# Side-chain replacements in a minibinder against a ChsH2 zinc ribbon protein

The target is a ChsH2 rubredoxin-like zinc ribbon domain-containing protein from an unclassified Pseudonocardia.

Target sequence: MSTASLVARHVDALLAGRLLAHRCSECRQITFPMTTACTGCGSFHHEEISLTGRGLLLFATHAGAPPAGPHPAETAPHVYCHVLLDEGVPVHAILLDVAATPEAMADLYERRNVIVDVAVPATADPLPLPAFRLRRPGRY

Starting binder sequence: GKRYYMLIFLITQKGDKATAAVYFDADSDEIYYLDMEYTRDKDGRITAVTETFRDKDGTVLSTVTFPRIRN

Predicted structure:
């Protein structure tokens, strides 16, 4: 499958609330997003798997990570984050429903066991990154 | 092609080091690189990530280290 086809499939999966990855048949490394070659060993042999979409919030910032590049100014502010999925896969993502402010970041950094779940943004043209929400108490 | 804002694809990931390609506009061939290195404590828990953003020529644009949220 070509890189362009994998990108389209990745984005379609995100719109359906799914995280698709490759598990390498040779070294068993999970690569997310899906790529043509294993990021660990370079093998083209893999199986497609669906990740749970649950994880721990590792890092969060309102200042952009990666740094903002030449992109449209109309893009809404985002909280960028890293999530460690239950499968042990760290992913770049955005965090929904958290204010992109230093105060909100400080509050997150004082919390314990910050669990997140994959979510579908309400916007018509979301970034091609997975989105997550903080797990609310009592939601199982 | 289809237009994407902020498309990120991993190139390599070995242990605690990874490099990704970043495209801000799918209609442009301009590529950026994001290098990532996770730091762990003696028990193997991730304690930080250092991210280095580079342009197409490899020139460093920024380096930031994020401490881990308490989990």
């Amino acid at each position: 499958m070509s890189t362009a086809s994998l990108v389209a499939r990745h984005v379609d999966a995100l719109l359906a609330g799914r995280l698709l990855a490759h598990r390498c048949s040779e070294c068993r490394q999970i690569t997310f997003p899906m790529t043509t070659a294993c990021t660990g060993c370079g093998s083209f042999h893999h199986e497609e798997i669906s990740l749970t979409g649950r994880g721990l919030l590792l890092f969060a910032t309102h200042a952009g990570a990666p740094p903002a590049g030449p992109h449209p100014a109309e893009t809404a502010p985002h909280v960028y984050c890293h999530v460690l999925l239950d499968e042990g896969v760290p992913v770049h993502a955005i965090l929904l429903d958290v204010a992109a402010t230093p105060e909100a970041m400080a509050d997150l950094y004082e919390r314990r066991n910050v669990i997140v779940d994959v979510a579908v943004p309400a916007t018509a043209d979301p970034l091609p990154l997975p989105a997550f929400r903080l797990r609310r108490p009592g939601r199982y | 092609g289809k237009r994407y804002y902020m498309l990120i694809f991993l190139i390599t990931q070995k242990g605690d080091k990874a490099t990704a390609a970043v495209y801000f506009d799918a209609d442009s061939d301009e590529i950026y690189y994001l290098d990532m290195e996770y730091t762990r404590d003696k028990d193997g828990r991730i304690t930080a990530v250092t991210e280095t953003f580079r342009d197409k020529d490899g020139t460093v644009l920024s380096t930031v280290t994020f401490p881990r949220i308490r989990n």

All structures and binding effects described here are computed predictions, not experimental measurements.

## Leu7→Val

Leu7, in the binder's first strand, rests against target Val7 and Pro128. How does shortening it to valine rate for binding?

Most likely harmful, by prediction. Only the Pro128 contact survives, suggesting that leucine's extra reach matters.

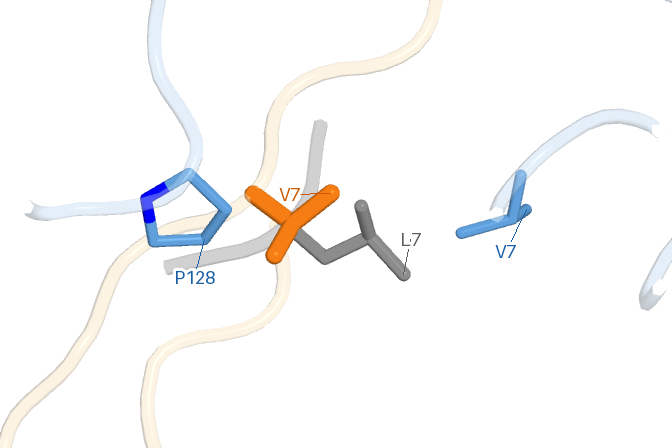
Leu7→Val near target Val7 and Pro128, with the old side chain gray, the new one orange and target residues blue. These views use one predicted model apiece and draw its polar contacts as dashes; the text goes by what most predictions agree on, which may be fewer bonds.

## Ile69→Ala

Ile69, in the binder's tail, nestles among target Leu57, Leu58, Phe59, Leu108 and Tyr109, and its backbone hydrogen-bonds to Leu58. Does alanine improve binding, or is it a liability?

It is a severe predicted liability. The binder can no longer be placed reliably, probably because a methyl group cannot fill this hydrophobic pocket.

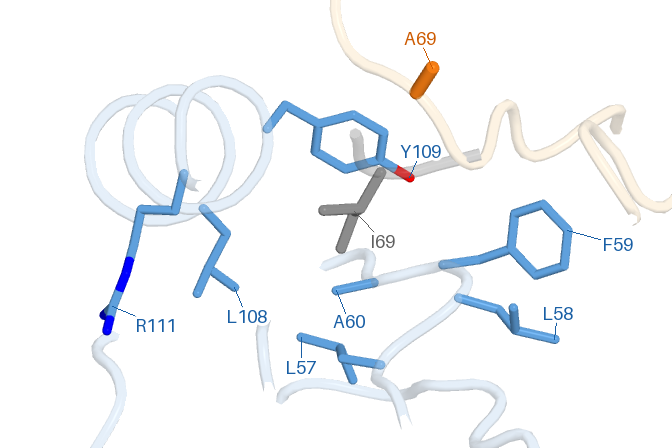
Ile69→Ala laid onto the earlier pose, with target Leu57, Leu58, Phe59, Leu108 and Tyr109.

## Glu51→Ala

Glu51, in the binder's fourth strand, hydrogen-bonds to target His82 and His92. Would a design with alanine here bind any differently?

Yes, more weakly in the model. Both bonds vanish and some packing on target Phe59 is lost, so the carboxylate may help position the sheet.

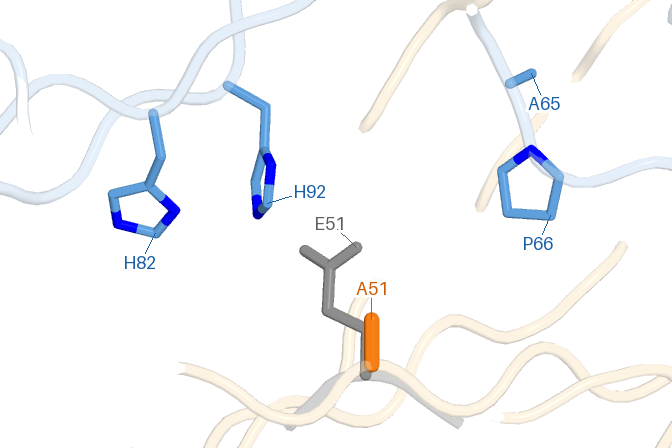
Glu51→Ala with target His82 and His92.

## Met6→Asn

Binder loop residue Met6 lies against target Tyr80. Does asparagine leave binding unchanged?

Yes, predicted binding is about the same. The pose shifts and Asn6 hydrogen-bonds to Tyr80, perhaps offsetting the lost packing.

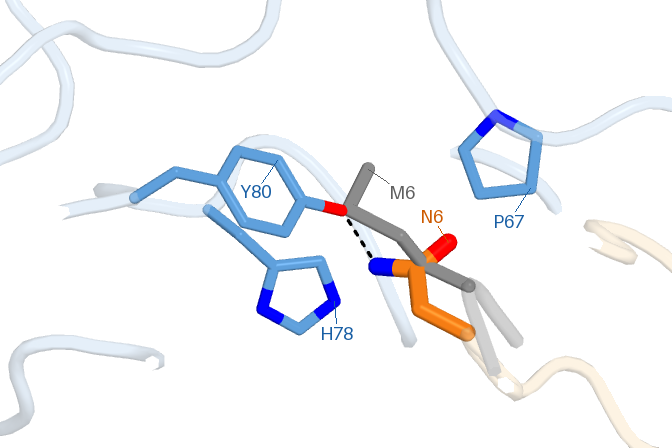
Met6→Asn near target Tyr80, with the old binder laid onto the new pose.

## Leu10→Tyr

Leu10, in the binder's first strand, touches target Thr39. Before tyrosine goes on an order sheet, does it hurt binding?

No, it is predicted to help, and this design replaces the start as the current lead. Tyr10 hydrogen-bonds to target His92, which leucine's side chain cannot do, a plausible source of the gain.

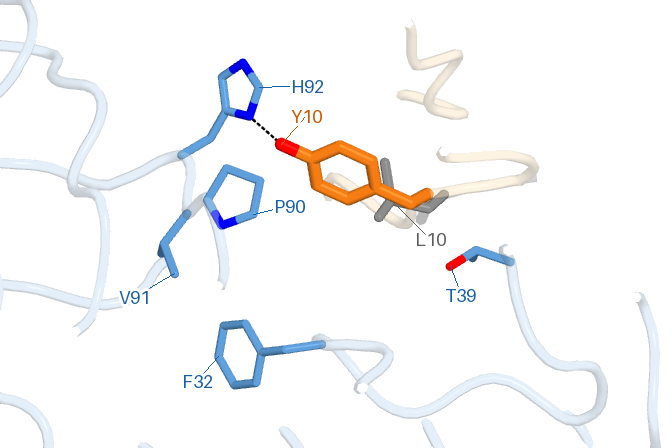
Leu10→Tyr with target Thr39, Pro90 and His92.

## Pro67→Ile

Pro67, in the binder's fifth strand, hydrogen-bonds through its backbone to target Tyr109. How does isoleucine rate here?

Most likely neutral, the model says. The bond persists, presumably because either residue offers the same backbone carbonyl.

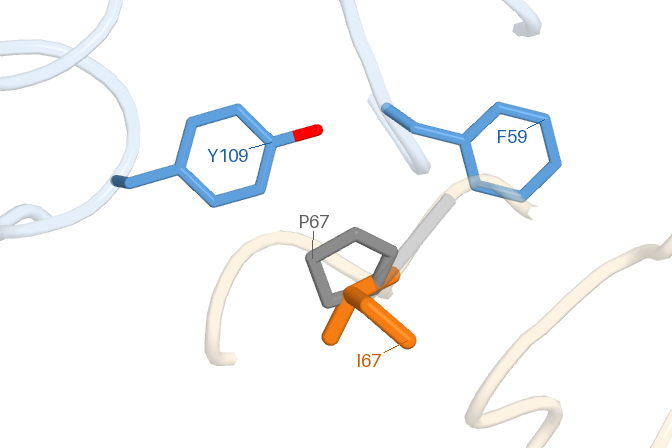
Pro67→Ile with target Phe59 and Tyr109.

## Ile11→His

Ile11, in the binder's first strand, only grazes target Thr39. Is histidine an improvement or a liability?

A predicted liability. His11 hydrogen-bonds to the target backbone at Phe32, Pro90 and His92, but the binder shifts, and its Met6 and Ile8 lose earlier contacts. The rearrangement may cost more than the new bonds return.

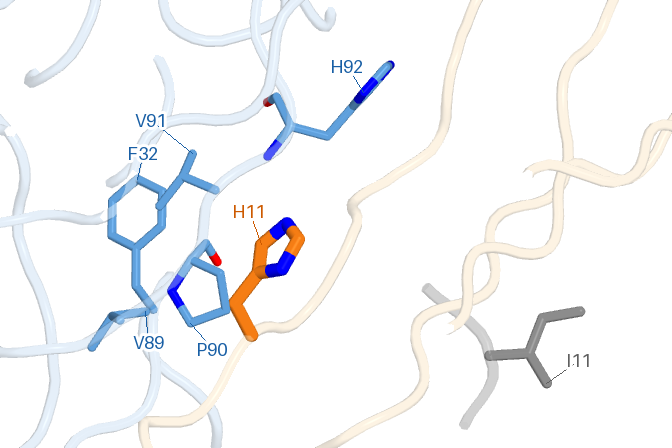
Ile11→His near target Phe32, Pro90 and His92, with the old binder laid onto the new pose.

## Phe9→Leu/Phe24→Met

The binder's strand residue Phe9 meets target Val7, His10, Pro33 and Thr35, while its loop residue Phe24 covers target Pro66, Gly69, Pro70 and His71. Would leucine and methionine, respectively, change binding?

Yes, computed binding weakens. The pose moves and neither new side chain holds a contact. Broad rings probably suit these surfaces, though the two effects cannot be separated.

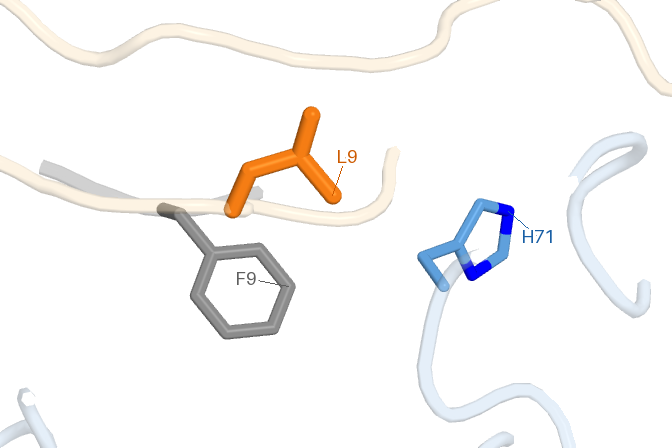
Phe9→Leu with target His71, the old binder laid onto the new pose.

## Tyr5→Arg

Binder loop residue Tyr5 leans on target Pro128. Does arginine leave binding unchanged?

Yes, essentially, in the prediction. Arg5 settles against target Asp125 and Pro126 instead, apparently an even trade along the same loop.

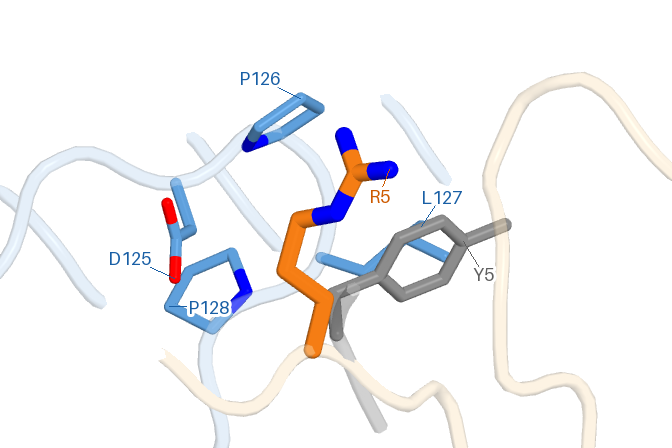
Tyr5→Arg with target Asp125, Pro126 and Pro128.

## Leu34→Phe

Leu34, in the binder's third strand, contacts target His92. Would ordering phenylalanine here cost any binding?

No, it is expected to be neutral. Phe34 also sits against His92, suggesting that either hydrophobic shape serves.

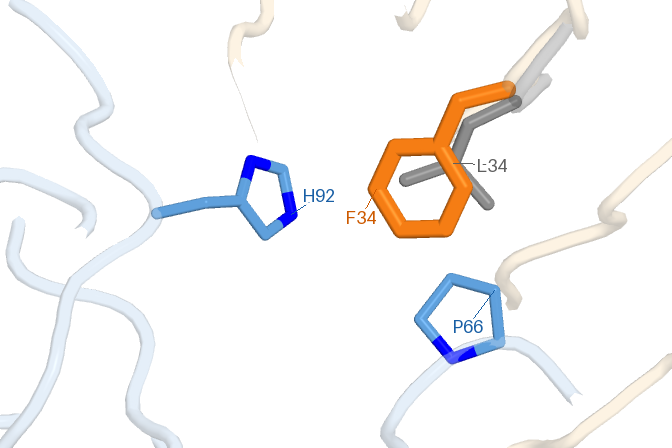
Leu34→Phe with target Pro66 and His92.

## Ala48→Phe

Ala48, in the binder's fourth strand, hardly reaches target Phe59. How does phenylalanine rate as a replacement?

Most likely neutral for modelled binding. Even the large ring only brushes Phe59, so the position seems peripheral.

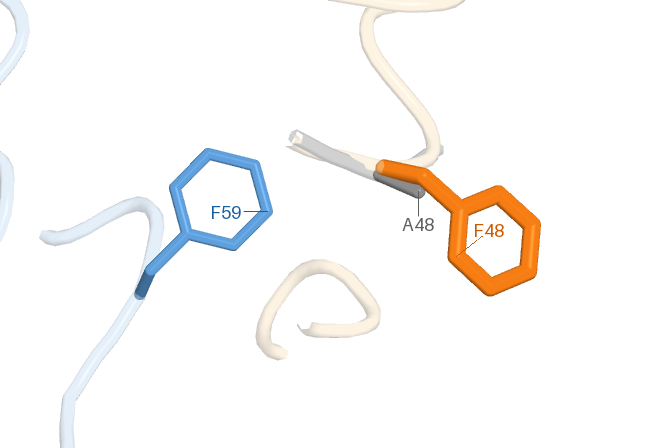
Ala48→Phe with target Phe59.

## Ala26→Val/Pro67→Arg

The binder's loop residue Ala26 has no lasting target contact, and its Pro67 backbone bonds to target Tyr109. Do valine and arginine together improve binding, or are they a liability?

They improve predicted binding, and both join Tyr10 in the current lead. In a shifted pose, Val26 reaches target Ala4 and Val7, while Arg67 lies against Tyr109 and pairs backbones with target Ala60. Removing proline frees a backbone NH, but the neutral isoleucine design suggests that is not enough. Neither replacement can be credited alone.

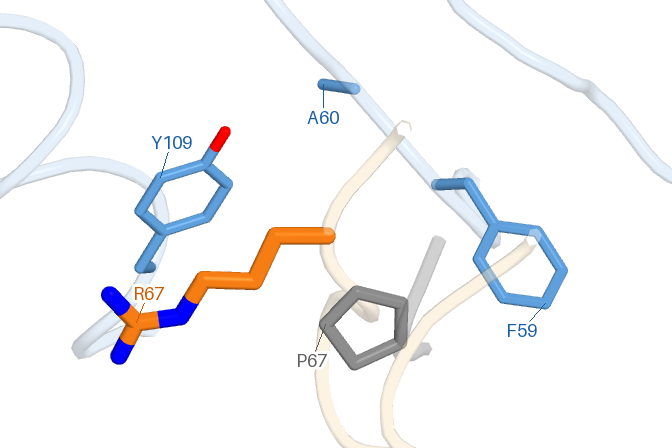
Pro67→Arg with target Phe59, Ala60 and Tyr109.

## Ala48→Gln

Binder Ala48 still only skims target Phe59. Would a glutamine design bind differently from the current lead?

No, essentially no differently in the model. Like phenylalanine, glutamine scarcely engages Phe59, which may explain the tolerance.

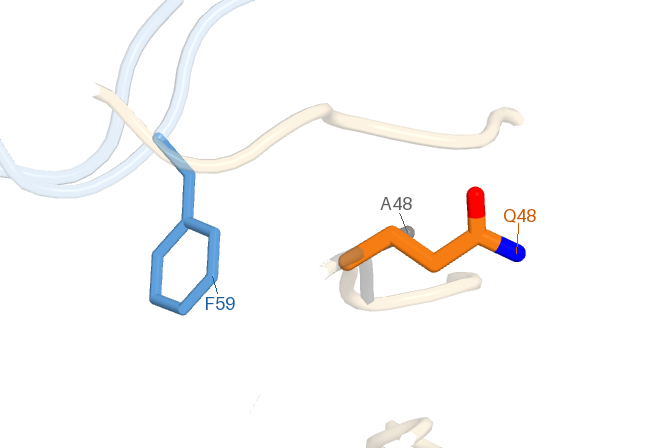
Ala48→Gln with target Phe59.

## Asn71→Gln

Asn71, the binder's C-terminal residue, rests on target Leu56. Does glutamine leave binding unchanged?

Yes, the prediction hardly moves. Gln71 exchanges that contact for a backbone hydrogen bond to target Arg112, with no apparent net benefit.

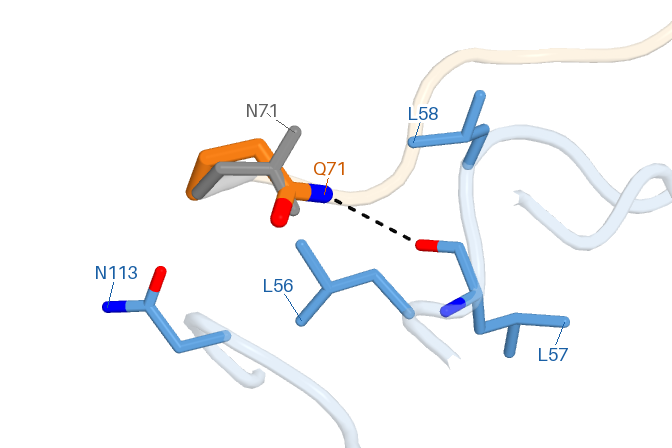
Asn71→Gln with target Leu56, Leu57 and Asn113.

## Ile46→Met/Asn71→Tyr

Binder loop residues Ile46 and Asn71 touch target Phe59 and Leu56, respectively. Before methionine and tyrosine are ordered, does the pair hurt binding?

Yes, predicted binding suffers. Met46 keeps Phe59, and Tyr71 bonds to target Arg112 as the neutral glutamine does, so local contacts explain little. Lost packing by binder Leu7, Tyr10 and Val26 may contribute.

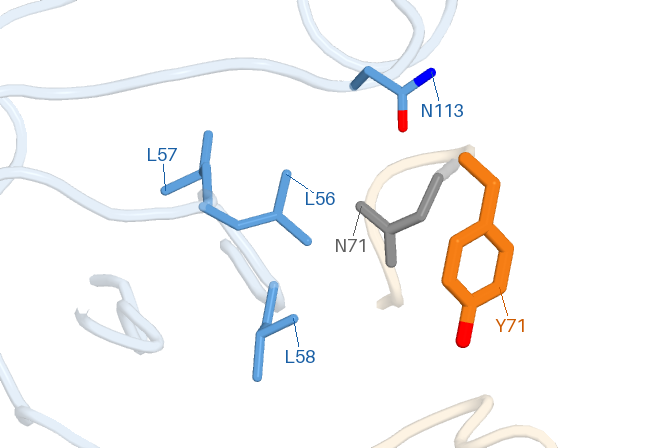
Asn71→Tyr with target Leu56, Leu57 and Asn113.

## Phe66→Gln/Ile69→Leu

Phe66, in the binder's fifth strand, spans target Phe59 to Thr61 and Tyr80 to His82. Binder Ile69 fills its pocket between target Leu57, Leu58, Leu108, Tyr109 and Val114. How do glutamine and leucine rate together?

Most likely harmful, as computed. Leu69 stays in the pocket, but Gln66 retains only Phe59. Losing the ring is a plausible cause, although neither replacement is tested alone.

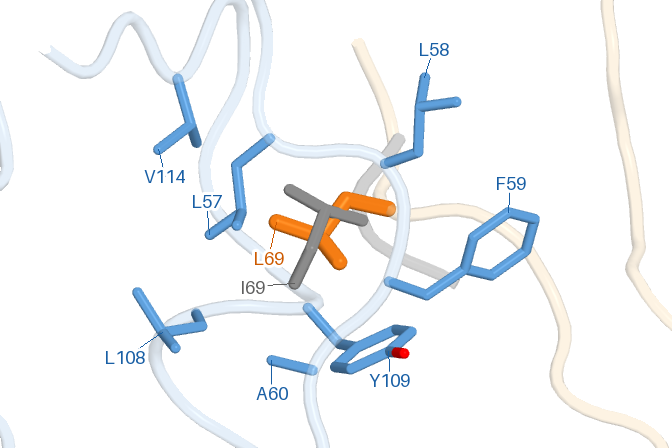
Ile69→Leu with target Leu57, Leu58, Phe59, Leu108, Tyr109 and Val114.

## Tyr10→Glu/Phe24→Glu

Binder Tyr10 touches target Pro90 and hydrogen-bonds to His92, while binder Phe24 lies over target Ala68, Gly69 and Pro70. Are two glutamates an improvement or a liability?

A liability, the prediction says. Glu10 keeps no stable contact and Glu24 just grazes Pro70. Carboxylates probably substitute poorly for rings on these largely nonpolar patches, though each one's share is unknown.

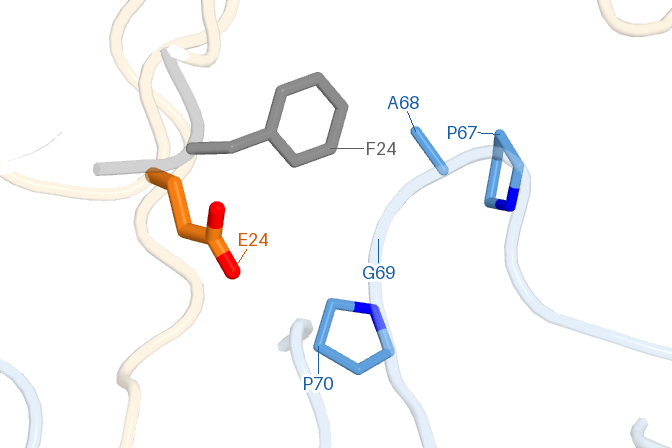
Phe24→Glu with target Ala68, Gly69 and Pro70.

## Ile46→Lys

Binder Ile46 sits against target Phe59. Would lysine make the design bind any differently?

Yes, more strongly by prediction, and Lys46 enters the current lead. It still meets Phe59, presumably through its hydrocarbon stem. Elsewhere, binder Lys2 pairs backbones with target Leu127, and binder Arg3 reaches target Leu15 and Thr123. These contacts may supply the gain, but how the replacement promotes them is unclear.

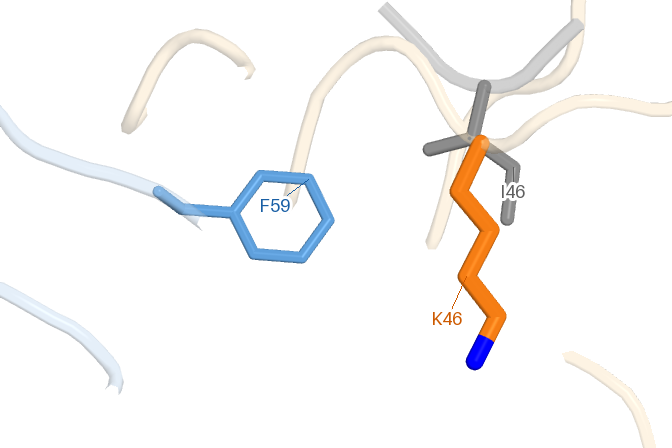
Ile46→Lys with target Phe59.

## Ile8→Ala

Ile8, in the binder's first strand, bridges target His92 and Leu129. Does alanine leave binding unchanged?

No, predicted binding falls sharply. Ala8 holds neither partner, and those new contacts of binder Lys2 and Arg3 disappear. Isoleucine's bulk probably helps seat the whole N-terminal segment.

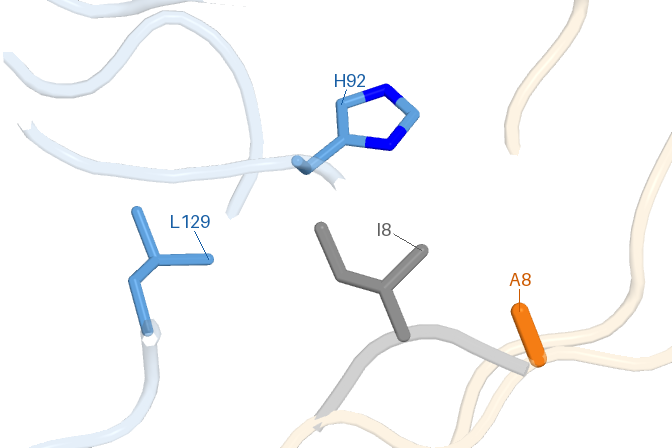
Ile8→Ala with target His92 and Leu129.

## Leu10→Tyr/Ala26→Val/Ile46→Lys/Pro67→Arg

The best design overall carries these four replacements. Its interface is confidently modelled, and it is predicted to bind far better than the start.

Final binder sequence: GKRYYMLIFYITQKGDKATAAVYFDVDSDEIYYLDMEYTRDKDGRKTAVTETFRDKDGTVLSTVTFRRIRN

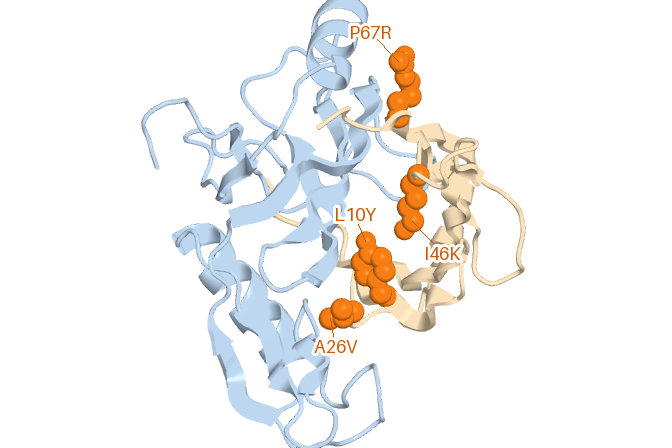
The final complex, with the target pale blue, the binder pale orange and side chains that differ from the start as orange spheres.

## What this target wants from a binder

The predictions favor bulky hydrophobic anchors at binder positions 8 and 69, where alanine costs most. Ile8 sits between target His92 and Leu129, and Ile69 fills the pocket around target Leu57 and Tyr109. They also favor hydrogen-bonding partners for the target's histidines: Glu51 for His82 and His92, and Tyr10 for His92.

Binder Leu7, Lys46 and the Val26/Arg67 pair are preferred too. Aromatic rings at binder positions 9, 24 and 66 look worth keeping, though that evidence comes from paired replacements. Binder positions 5, 6, 34 and 48 tolerate the alternatives tried.

The predictions disfavor shrinking the anchors, trading contact-making rings for polar or acidic side chains, and adding hydrogen bonds at the expense of established packing, as binder His11 appears to do.